# Side-chain swaps in a nanobody directed at a Toprim domain-containing protein

The site on this Toprim domain-containing protein from Candidatus Woesearchaeota archaeon poses a mixed chemical problem. Its strands present hydrophobic side chains, while the surrounding helices and loops carry both positive and negative charges, so a binder must cover a nonpolar patch while accommodating a polar rim. All structures and outcomes described here are computed predictions, untested by experiment.

Target sequence: MEQLNQLKNLKNDEIIVVEGKNDMRALRKLGIDSSIFLLNNRYKSLVERSESLAKSSRVILLLDTDQKGQELTKQMQNHLKDQGVHVNTKLGKTLLRTAGCRTVESLASVLNKTG

Starting nanobody (VHH): QVQLQESGGGLVQAGGSLRLSCAASERTFRRHAIGWFRQAPGREREFLAQIGRSGKVTYYAESVKDRTTISRDNAKNTVYLEMNNLNADDTGIYFCAASEILGTSDPKDFAYWGQGTQVTVSS

In silico complex, binder last:
């Protein structure tokens, strides 16, 4: 799968952004060793989390594609663009669509079944 | 085998600087974000800074960000912590730690820890 291979071969300064630890675990099970940043944080708002990514890298935003996930993607994309961060949302959306699931945490179970 | 080894601790005068090193195995260094914590007697471990594997993405605790620098030398598999304008509250054991998560300050997110190095600031 082309999108999975792209995630496995990211440059050191490219960062995958997911919502929480279950999403990260799914990606690690698929053999993705790239840098992963979690949006969920007990102490910081979404704006503060986006500021933590400022000036550093190209971001691959890999969030769920249900209604909640689409709104979160839009909010994060806007915050990161305002801070001059290059954001790729297409890779994640294409990966979930091609895998036939709407949540990132489901990717490992879905893709391991279909090969 | 994950090994983290701190060095550079010791006695420092108030107003002085500390410069700590964290050496790591090549596998750990390449695959993890490295952070620094400290622990004063009777207190919980306190996050200081984290650096991503590229060396370009850094995070600092607000309490120390104005006087602290974390840096990374991938050729030497070493992360450095520099902190200036030390005071007695900076006394404690300084630990480097490794995490698969970038942008975290929670000690539970760091799977591997060094033994720590003592820093003592004389007043």
């Amino acid at each position: 799968m082309e999108q999975l291979n792209q995630l496995k071969n990211l440059k050191n300064d490219e960062i995958i952004v997911v919502e929480g630890k279950n999403d990260m675990r799914a990606l690690r099970k698929l053999g993705i060793d790239s840098s992963i940043f979690l949006l969920n944080n007990r102490y910081k708002s979404l704006v503060e989390r986006s500021e933590s990514l400022a000036k550093s890298s190209r971001v691959i935003l890999l969030l769920d594609t249900d209604q909640k996930g689409q709104e979160l993607t839009k909010q994060m994309q806007n915050h990161l663009k305002d801070q001059g961060v290059h954001v790729n949302t297409k890779l994640g959306k294409t990966l979930l669509r091609t895998a036939g699931c709407r949540t990132v945490e489901s990717l490992a179970s879905v893709l391991n079944k279909t090969g | 085998q994950v090994q983290l080894q701190e060095s550079g601790g010791g006695l420092v005068q108030a107003g002085g600087s500390l410069r700590l090193s964290c050496a790591a195995s090549e596998r750990t260094f390449r695959r993890h974000a490295i952070g620094w914590f400290r622990q004063a007697p009777g207190r919980e471990r306190e996050f200081l800074a984290q650096i991503g594997r590229s060396g370009k993405v850094t995070y600092y605790a607000e309490s120390v960000k104005d006087r602290t620098t974390i840096s990374r030398d991938n050729a030497k598999n070493t992360v450095y912590l520099e902190m200036n304008n030390l005071n007695a509250d900076d006394t404690g054991i300084y630990f480097c730690a490794a995490s698969e998560i970038l942008g975290t300050s929670d000690p539970k997110d760091f799977a591997y820890w060094g033994q720590g190095t003592q820093v003592t600031v004389s007043s």

Residues are numbered sequentially along each chain, without an antibody numbering scheme. Every swap is made in the binder, on the current lead (the best design so far).

In the starting model, the binder's third complementarity-determining loop (CDR3) lies against target Ile15, Met24, Ile36 and Leu38 and forms salt bridges with target Lys21 and Arg28. CDR2 extends from target Asn12 and Asp13 to Phe37 and Ser52, and Arg31 of CDR1 pairs with target Asp33.

## p.Tyr59Gly and p.Asp109Val

Against the target, the variant with p.Tyr59Gly and p.Asp109Val is predicted to perform far worse than the starting design. The swaps remove a CDR2 ring that rests on target Phe37 and Ser52 and a CDR3 salt bridge to target Lys21. No reliable pose emerges, and either loss could be responsible.

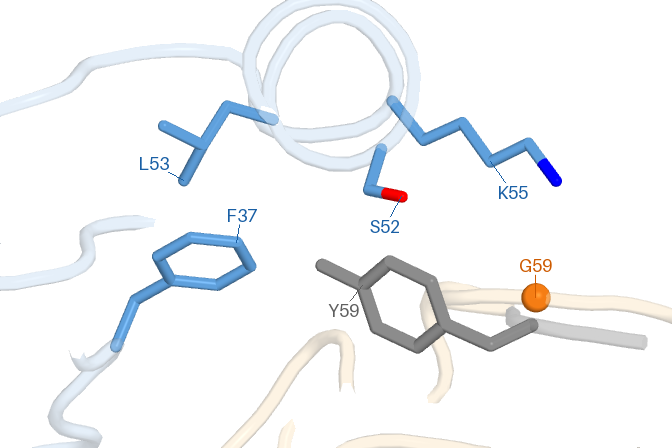
The p.Tyr59Gly swap near target Phe37 and Ser52, with the old side chain in gray, the new one in orange and target residues in blue. Only one of the repeated predictions is pictured each time, with dashes for its possible hydrogen bonds; the text goes by what most predictions agree on, which may be fewer bonds.

## p.Tyr59Arg and p.Leu102Ile

Comparing p.Tyr59Arg plus p.Leu102Ile with the current lead gives the lead a large advantage in predicted binding. In CDR3, Leu102 touches target Ile15 and pairs its backbone with target Ile36. A β-branched isoleucine might disturb that pairing, and arginine might suit target Phe37 less well than tyrosine does, but the variant cannot be placed well enough to tell.

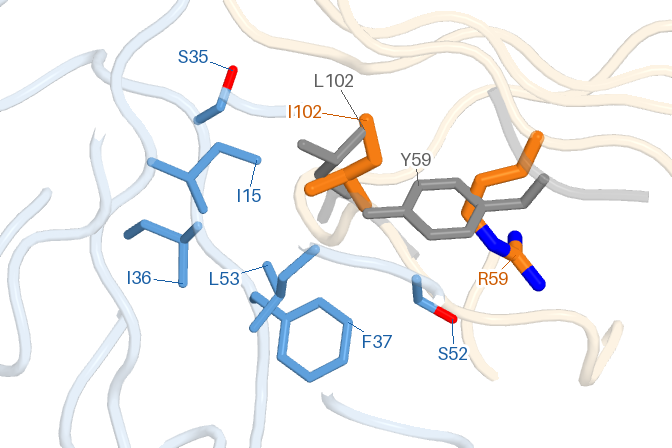
The p.Tyr59Arg and p.Leu102Ile swaps with target Ile15, Ile36, Phe37 and Ser52.

## p.Ser54Ala and p.Asp109Tyr

In terms of modelled binding, p.Ser54Ala with p.Asp109Tyr makes the binder far inferior to the current lead. Ser54 of CDR2, which lies against target Asp13, loses its hydroxyl, and binder position 109 loses the charge that complements target Lys21. The resulting pose is uncertain, and the two effects cannot be separated.

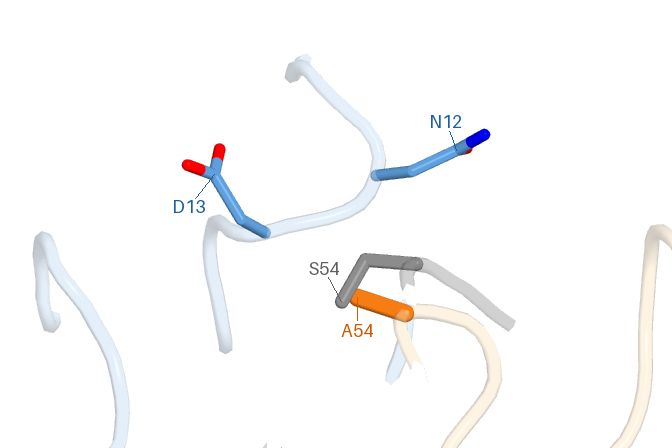
The p.Ser54Ala swap beside target Asn12 and Asp13.

## p.Ser54Thr

Computationally, the binder carrying p.Ser54Thr binds much less favorably than the current lead. Threonine retains the hydroxyl and adds only a methyl group, yet no dependable complex results. The fit against target Asp13 may leave little room for branching.

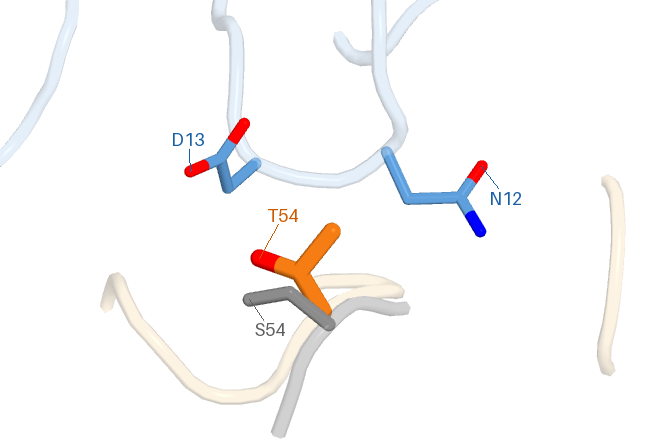
The p.Ser54Thr swap beside target Asn12 and Asp13.

## p.Asp109Trp

For p.Asp109Trp, the predicted call is far worse than the current lead. With this CDR3 position changed alone, the likely cost is the salt bridge to target Lys21, which an indole cannot form. The added bulk may also matter, as the new pose is too uncertain to exclude it.

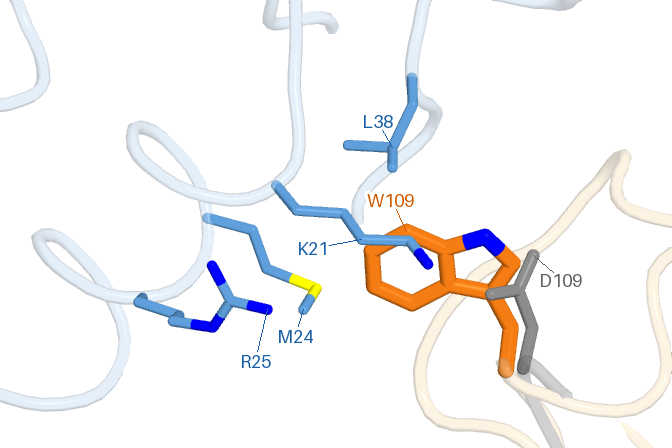
The p.Asp109Trp variant laid onto the earlier design's pose, near target Lys21, Met24, Arg25 and Leu38.

## p.Gly103Lys

When target binding is computed for p.Gly103Lys, the result is a large loss relative to the current lead. Gly103 of CDR3 hydrogen-bonds through its backbone to target Arg49. Lysine plausibly crowds this close approach and brings positive charge toward the arginine, although no trustworthy pose is available to show it.

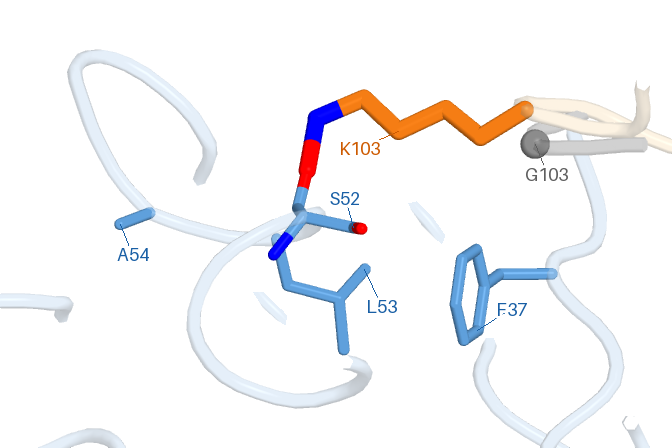
The p.Gly103Lys swap among target Phe37, Ser52 and Leu53.

## p.Ile101Tyr and p.Leu102Met

Against the target, the variant with p.Ile101Tyr and p.Leu102Met is predicted to perform better than the current lead, and both CDR3 swaps are carried forward. Tyr101 keeps isoleucine's contacts with target Met24 and Leu38 and adds Ile36. Binder Met102 still touches target Ile15, now reaches Phe37, and extends the backbone pairing from target Ile36 to include Leu38.

Elsewhere, the backbone of binder Thr58 gains a hydrogen bond to target Ser52, while binder Glu100 loses its salt bridge to target Arg28. A flexible, unbranched methionine may let the loop settle along the target strand, but neither swap can be credited alone.

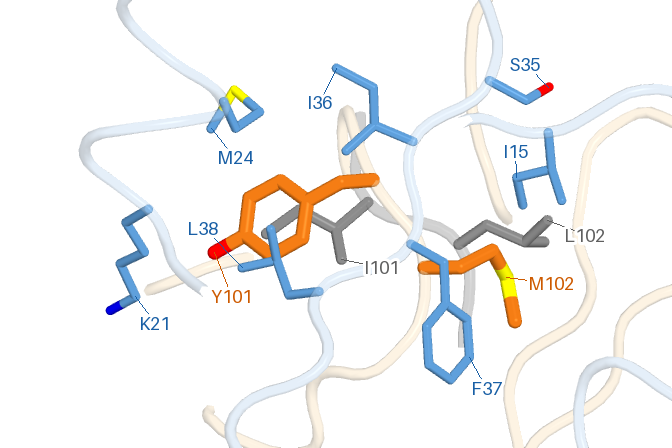
The p.Ile101Tyr and p.Leu102Met swaps with target Ile15, Met24, Ile36, Phe37 and Leu38.

## p.Glu100Asp

Between p.Glu100Asp and the current lead, the advantage in predicted binding goes to the variant, which becomes the lead. Asp100 of CDR3 keeps the backbone hydrogen bond to target Arg28 and restores the salt bridge, though binder Met102 loses contact with target Ile15. The charge is unchanged, so the shorter side chain probably positions the carboxylate better.

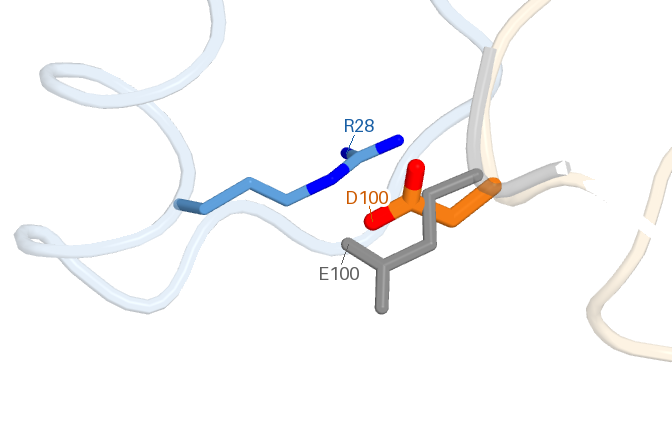
The p.Glu100Asp swap next to target Arg28.

## p.Asp100Arg and p.Met102Phe

For binding the target, p.Asp100Arg with p.Met102Phe is expected to make the binder far inferior to the current lead. One swap turns the partner of target Arg28 into a like charge, and the other puts a rigid ring where methionine meets target Phe37. Either could explain why the model finds no convincing pose.

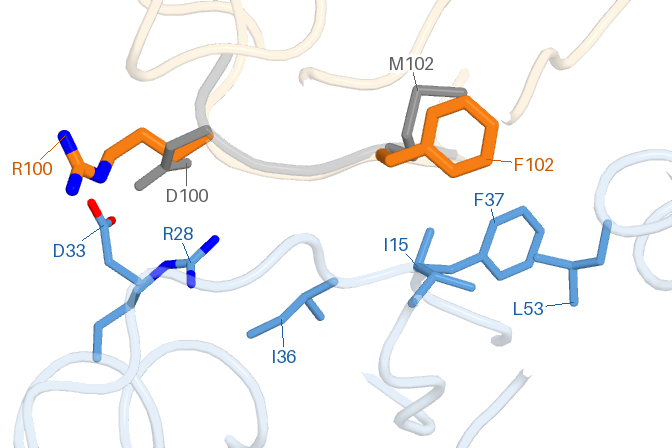
The p.Asp100Arg and p.Met102Phe swaps with target Arg28, Ile36 and Phe37.

## p.Met102Trp

Computationally, the binder carrying p.Met102Trp binds very unfavorably compared with the current lead. Methionine lies on target Phe37 while its backbone pairs with target Ile36 and Leu38. The variant has no reliable pose, but an indole may be too large to let the backbones meet.

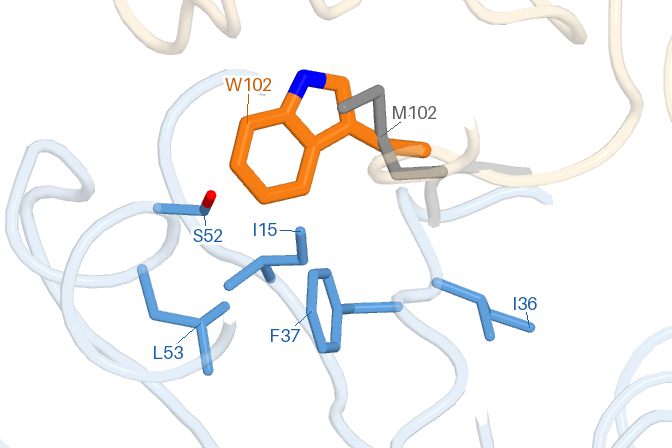
The p.Met102Trp swap among target Ile15, Ile36, Phe37 and Leu53.

## p.Arg53Ser

The computed call on p.Arg53Ser is far worse than the current lead. Arg53 of CDR2 hydrogen-bonds to the backbone of target Asp33, despite lying near the positive target Arg28. Serine bonds to target Ser35 instead, and binder Arg31 now approaches that arginine.

The neighboring contacts also change. Binder Ser54 leaves target Asp13, binder Lys56 moves from target Lys55 to Asp13, and binder Thr58 loses its bond to target Ser52. Arginine's reach seems to hold CDR2 in place, outweighing any local repulsion.

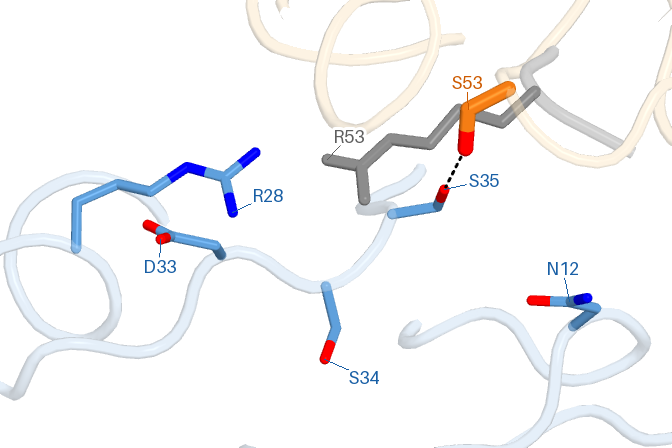
The p.Arg53Ser swap with target Arg28, Asp33 and Ser35.

## p.Ser54Leu

Modelled binding for p.Ser54Leu shows a large loss relative to the current lead. Leucine brings nonpolar bulk to the position facing target Asp13, and the pose becomes uncertain. Together with the threonine variant and the alanine-containing pair, this suggests a position suited to something both small and polar.

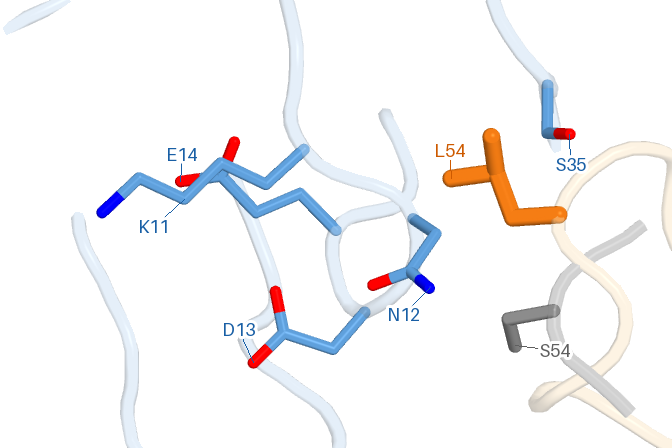
The p.Ser54Leu swap near target Asn12, Asp13 and Glu14.

## p.Arg53His and p.Tyr101Gln

Against the target, the variant with p.Arg53His and p.Tyr101Gln is predicted to perform far worse than the current lead. Binder His53 touches target Ser34 and hydrogen-bonds to Ser35, giving up Asp33. Binder Gln101 retains target Leu38 but loses Met24 and Ile36. The pose shifts, binder Asp100 meets target Met24, and binder residues 54, 56 and 58 change contacts as with p.Arg53Ser. Both a displaced CDR2 and thinner hydrophobic packing may contribute.

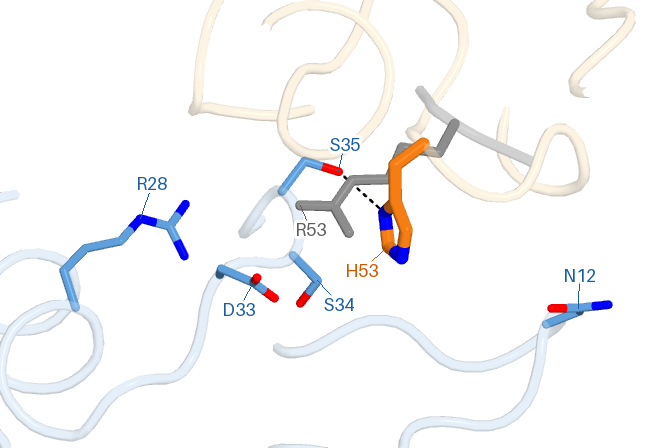
The p.Arg53His swap with target Arg28, Asp33, Ser34 and Ser35.

## p.Tyr59Phe

Setting p.Tyr59Phe against the current lead leaves the lead with a large advantage in computed binding. By this stage, binder Tyr59 hydrogen-bonds to target Asn41 and rests on Lys44. Phenylalanine only grazes target Ser52, and binder Gly103 loses its bond to target Arg49. Binder Tyr101 gains target Lys21, and binder Arg53 moves clear of target Arg28, without compensating. The hydroxyl appears to anchor the ring.

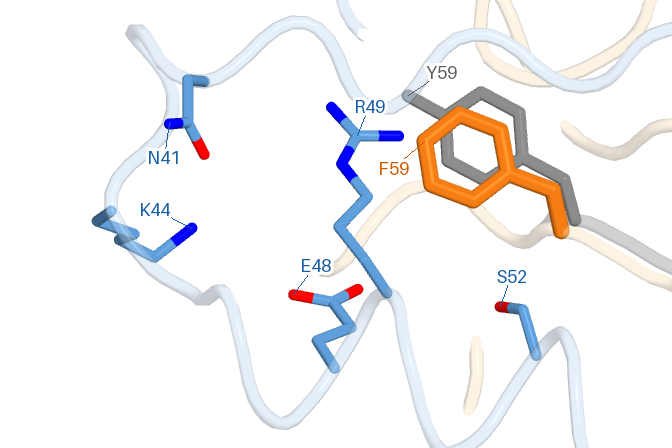
The p.Tyr59Phe swap among target Asn41, Lys44, Arg49 and Ser52.

## p.Val57Phe

In terms of predicted binding, p.Val57Phe makes the binder far inferior to the current lead. Val57 of CDR2 nestles among target Ile15, Phe37 and Leu53. Phenylalanine keeps Ile15 but otherwise meets the polar target residues Asp13, Glu14 and Ser56. Binder Ser54, Lys56 and Thr58 lose contacts, although Tyr59 and Tyr101 gain some. The ring is probably too large for valine's hydrophobic niche.

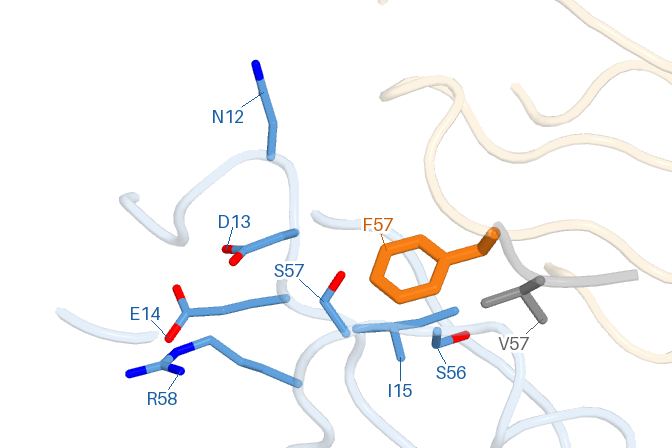
The p.Val57Phe swap with target Asp13, Glu14, Ile15 and Ser56.

## p.Tyr59Gly and p.Tyr101Trp

Computationally, the binder carrying p.Tyr59Gly and p.Tyr101Trp binds far less favorably than the current lead. Tryptophan preserves tyrosine's packing and adds target Lys21. Glycine gives up target Asn41 and Lys44 and finds no stable partner. The salt bridge from binder Glu62 to target Lys44 also disappears, as does the bond from binder Gly103 to target Arg49. These losses point toward position 59, but tryptophan is not tested alone.

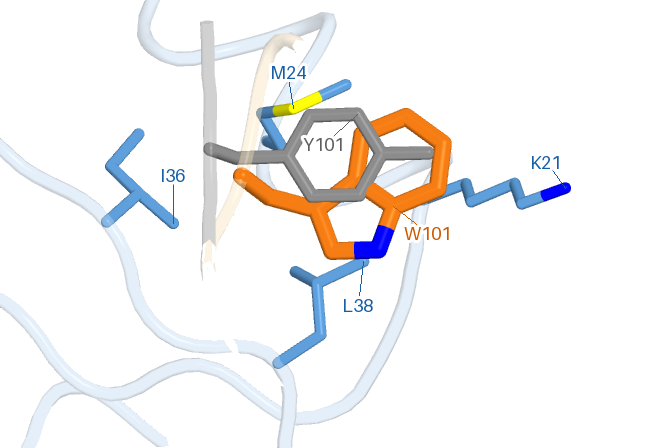
The p.Tyr101Trp swap with target Lys21, Met24, Ile36 and Leu38.

## p.Tyr101Val

For p.Tyr101Val, the predicted call is far better than the current lead, and the swap is carried forward. Valine contacts target Met24, Ile36 and Leu38 just as tyrosine does. The gains lie nearby, where binder Asp106 forms a salt bridge with target Lys21 and binder Asp109 packs against the same lysine. A compact side chain may cover the patch while letting these acidic CDR3 residues draw closer.

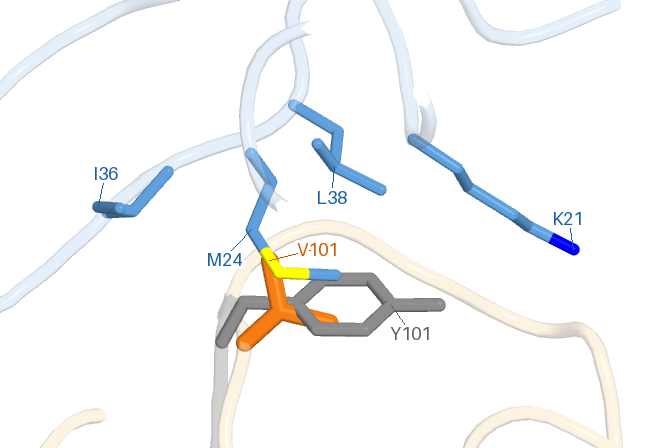
The p.Tyr101Val swap with target Lys21, Met24, Ile36 and Leu38.

## p.Gly103Phe

When binding is modelled for p.Gly103Phe, the result is a large loss relative to the current lead. Glycine's backbone bonds to target Arg49, whereas the variant has no credible pose. Since lysine fares similarly, limited space or a need for glycine's backbone flexibility is a likelier explanation than charge alone.

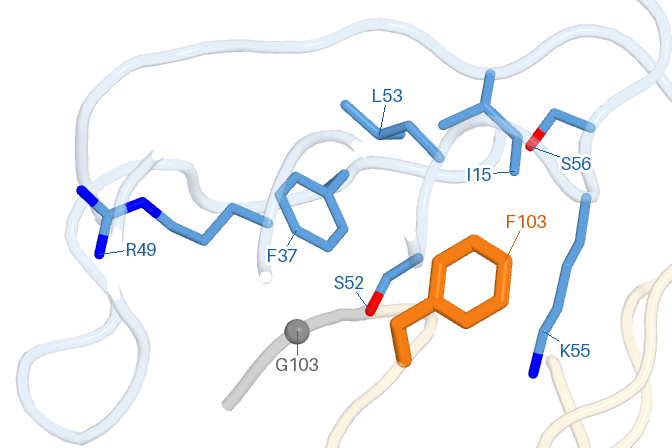
The p.Gly103Phe swap among target Phe37, Arg49, Ser52 and Leu53.

## The design carrying p.Glu100Asp, p.Ile101Val and p.Leu102Met

The best design overall differs from the start at three consecutive CDR3 positions. It is predicted to bind far better, and its interface is modelled with confidence.

Final sequence: QVQLQESGGGLVQAGGSLRLSCAASERTFRRHAIGWFRQAPGREREFLAQIGRSGKVTYYAESVKDRTTISRDNAKNTVYLEMNNLNADDTGIYFCAASDVMGTSDPKDFAYWGQGTQVTVSS

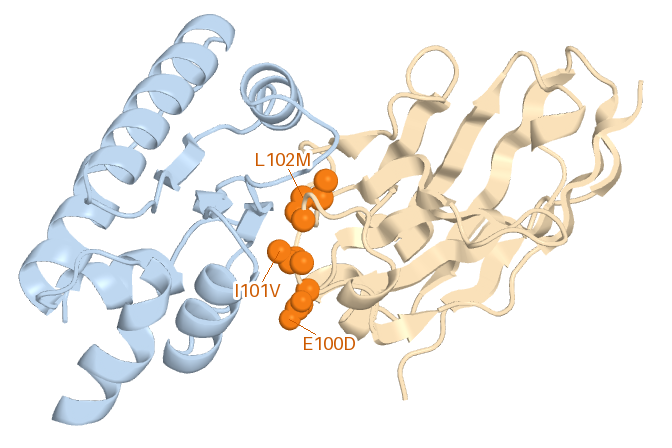
The whole final complex, with the target in pale blue, the binder in pale orange and the side chains that differ from the start as orange spheres.

## What the target asks of a binder

The predictions favor a CDR3 that pairs its backbone with the target strand from Ile36 to Leu38, using compact, hydrophobic Val101, flexible Met102 and Gly103. They also favor flanking acidic residues, with binder Asp106 and Asp109 facing target Lys21 and binder Asp100 facing target Arg28. In the final model, however, Asp100 holds that arginine only through its backbone.

In CDR2, the favored residues are the original ones: long Arg53 reaching the backbone of target Asp33, small polar Ser54 beside target Asp13, compact Val57 on target Phe37 and Leu53, and Tyr59 hydrogen-bonded to target Asn41. Binder Arg31 and framework Glu62 add salt bridges to target Asp33 and Lys44, respectively, though no swap tests them.

The predictions argue against bulky replacements at binder positions 54, 57, 102 and 103, and against shortening Arg53, removing the Tyr59 hydroxyl or trading Asp109 for a hydrophobic residue. On this target they favor side chains just large enough to cover the nonpolar patch while leaving the backbone and charged groups free to reach their partners.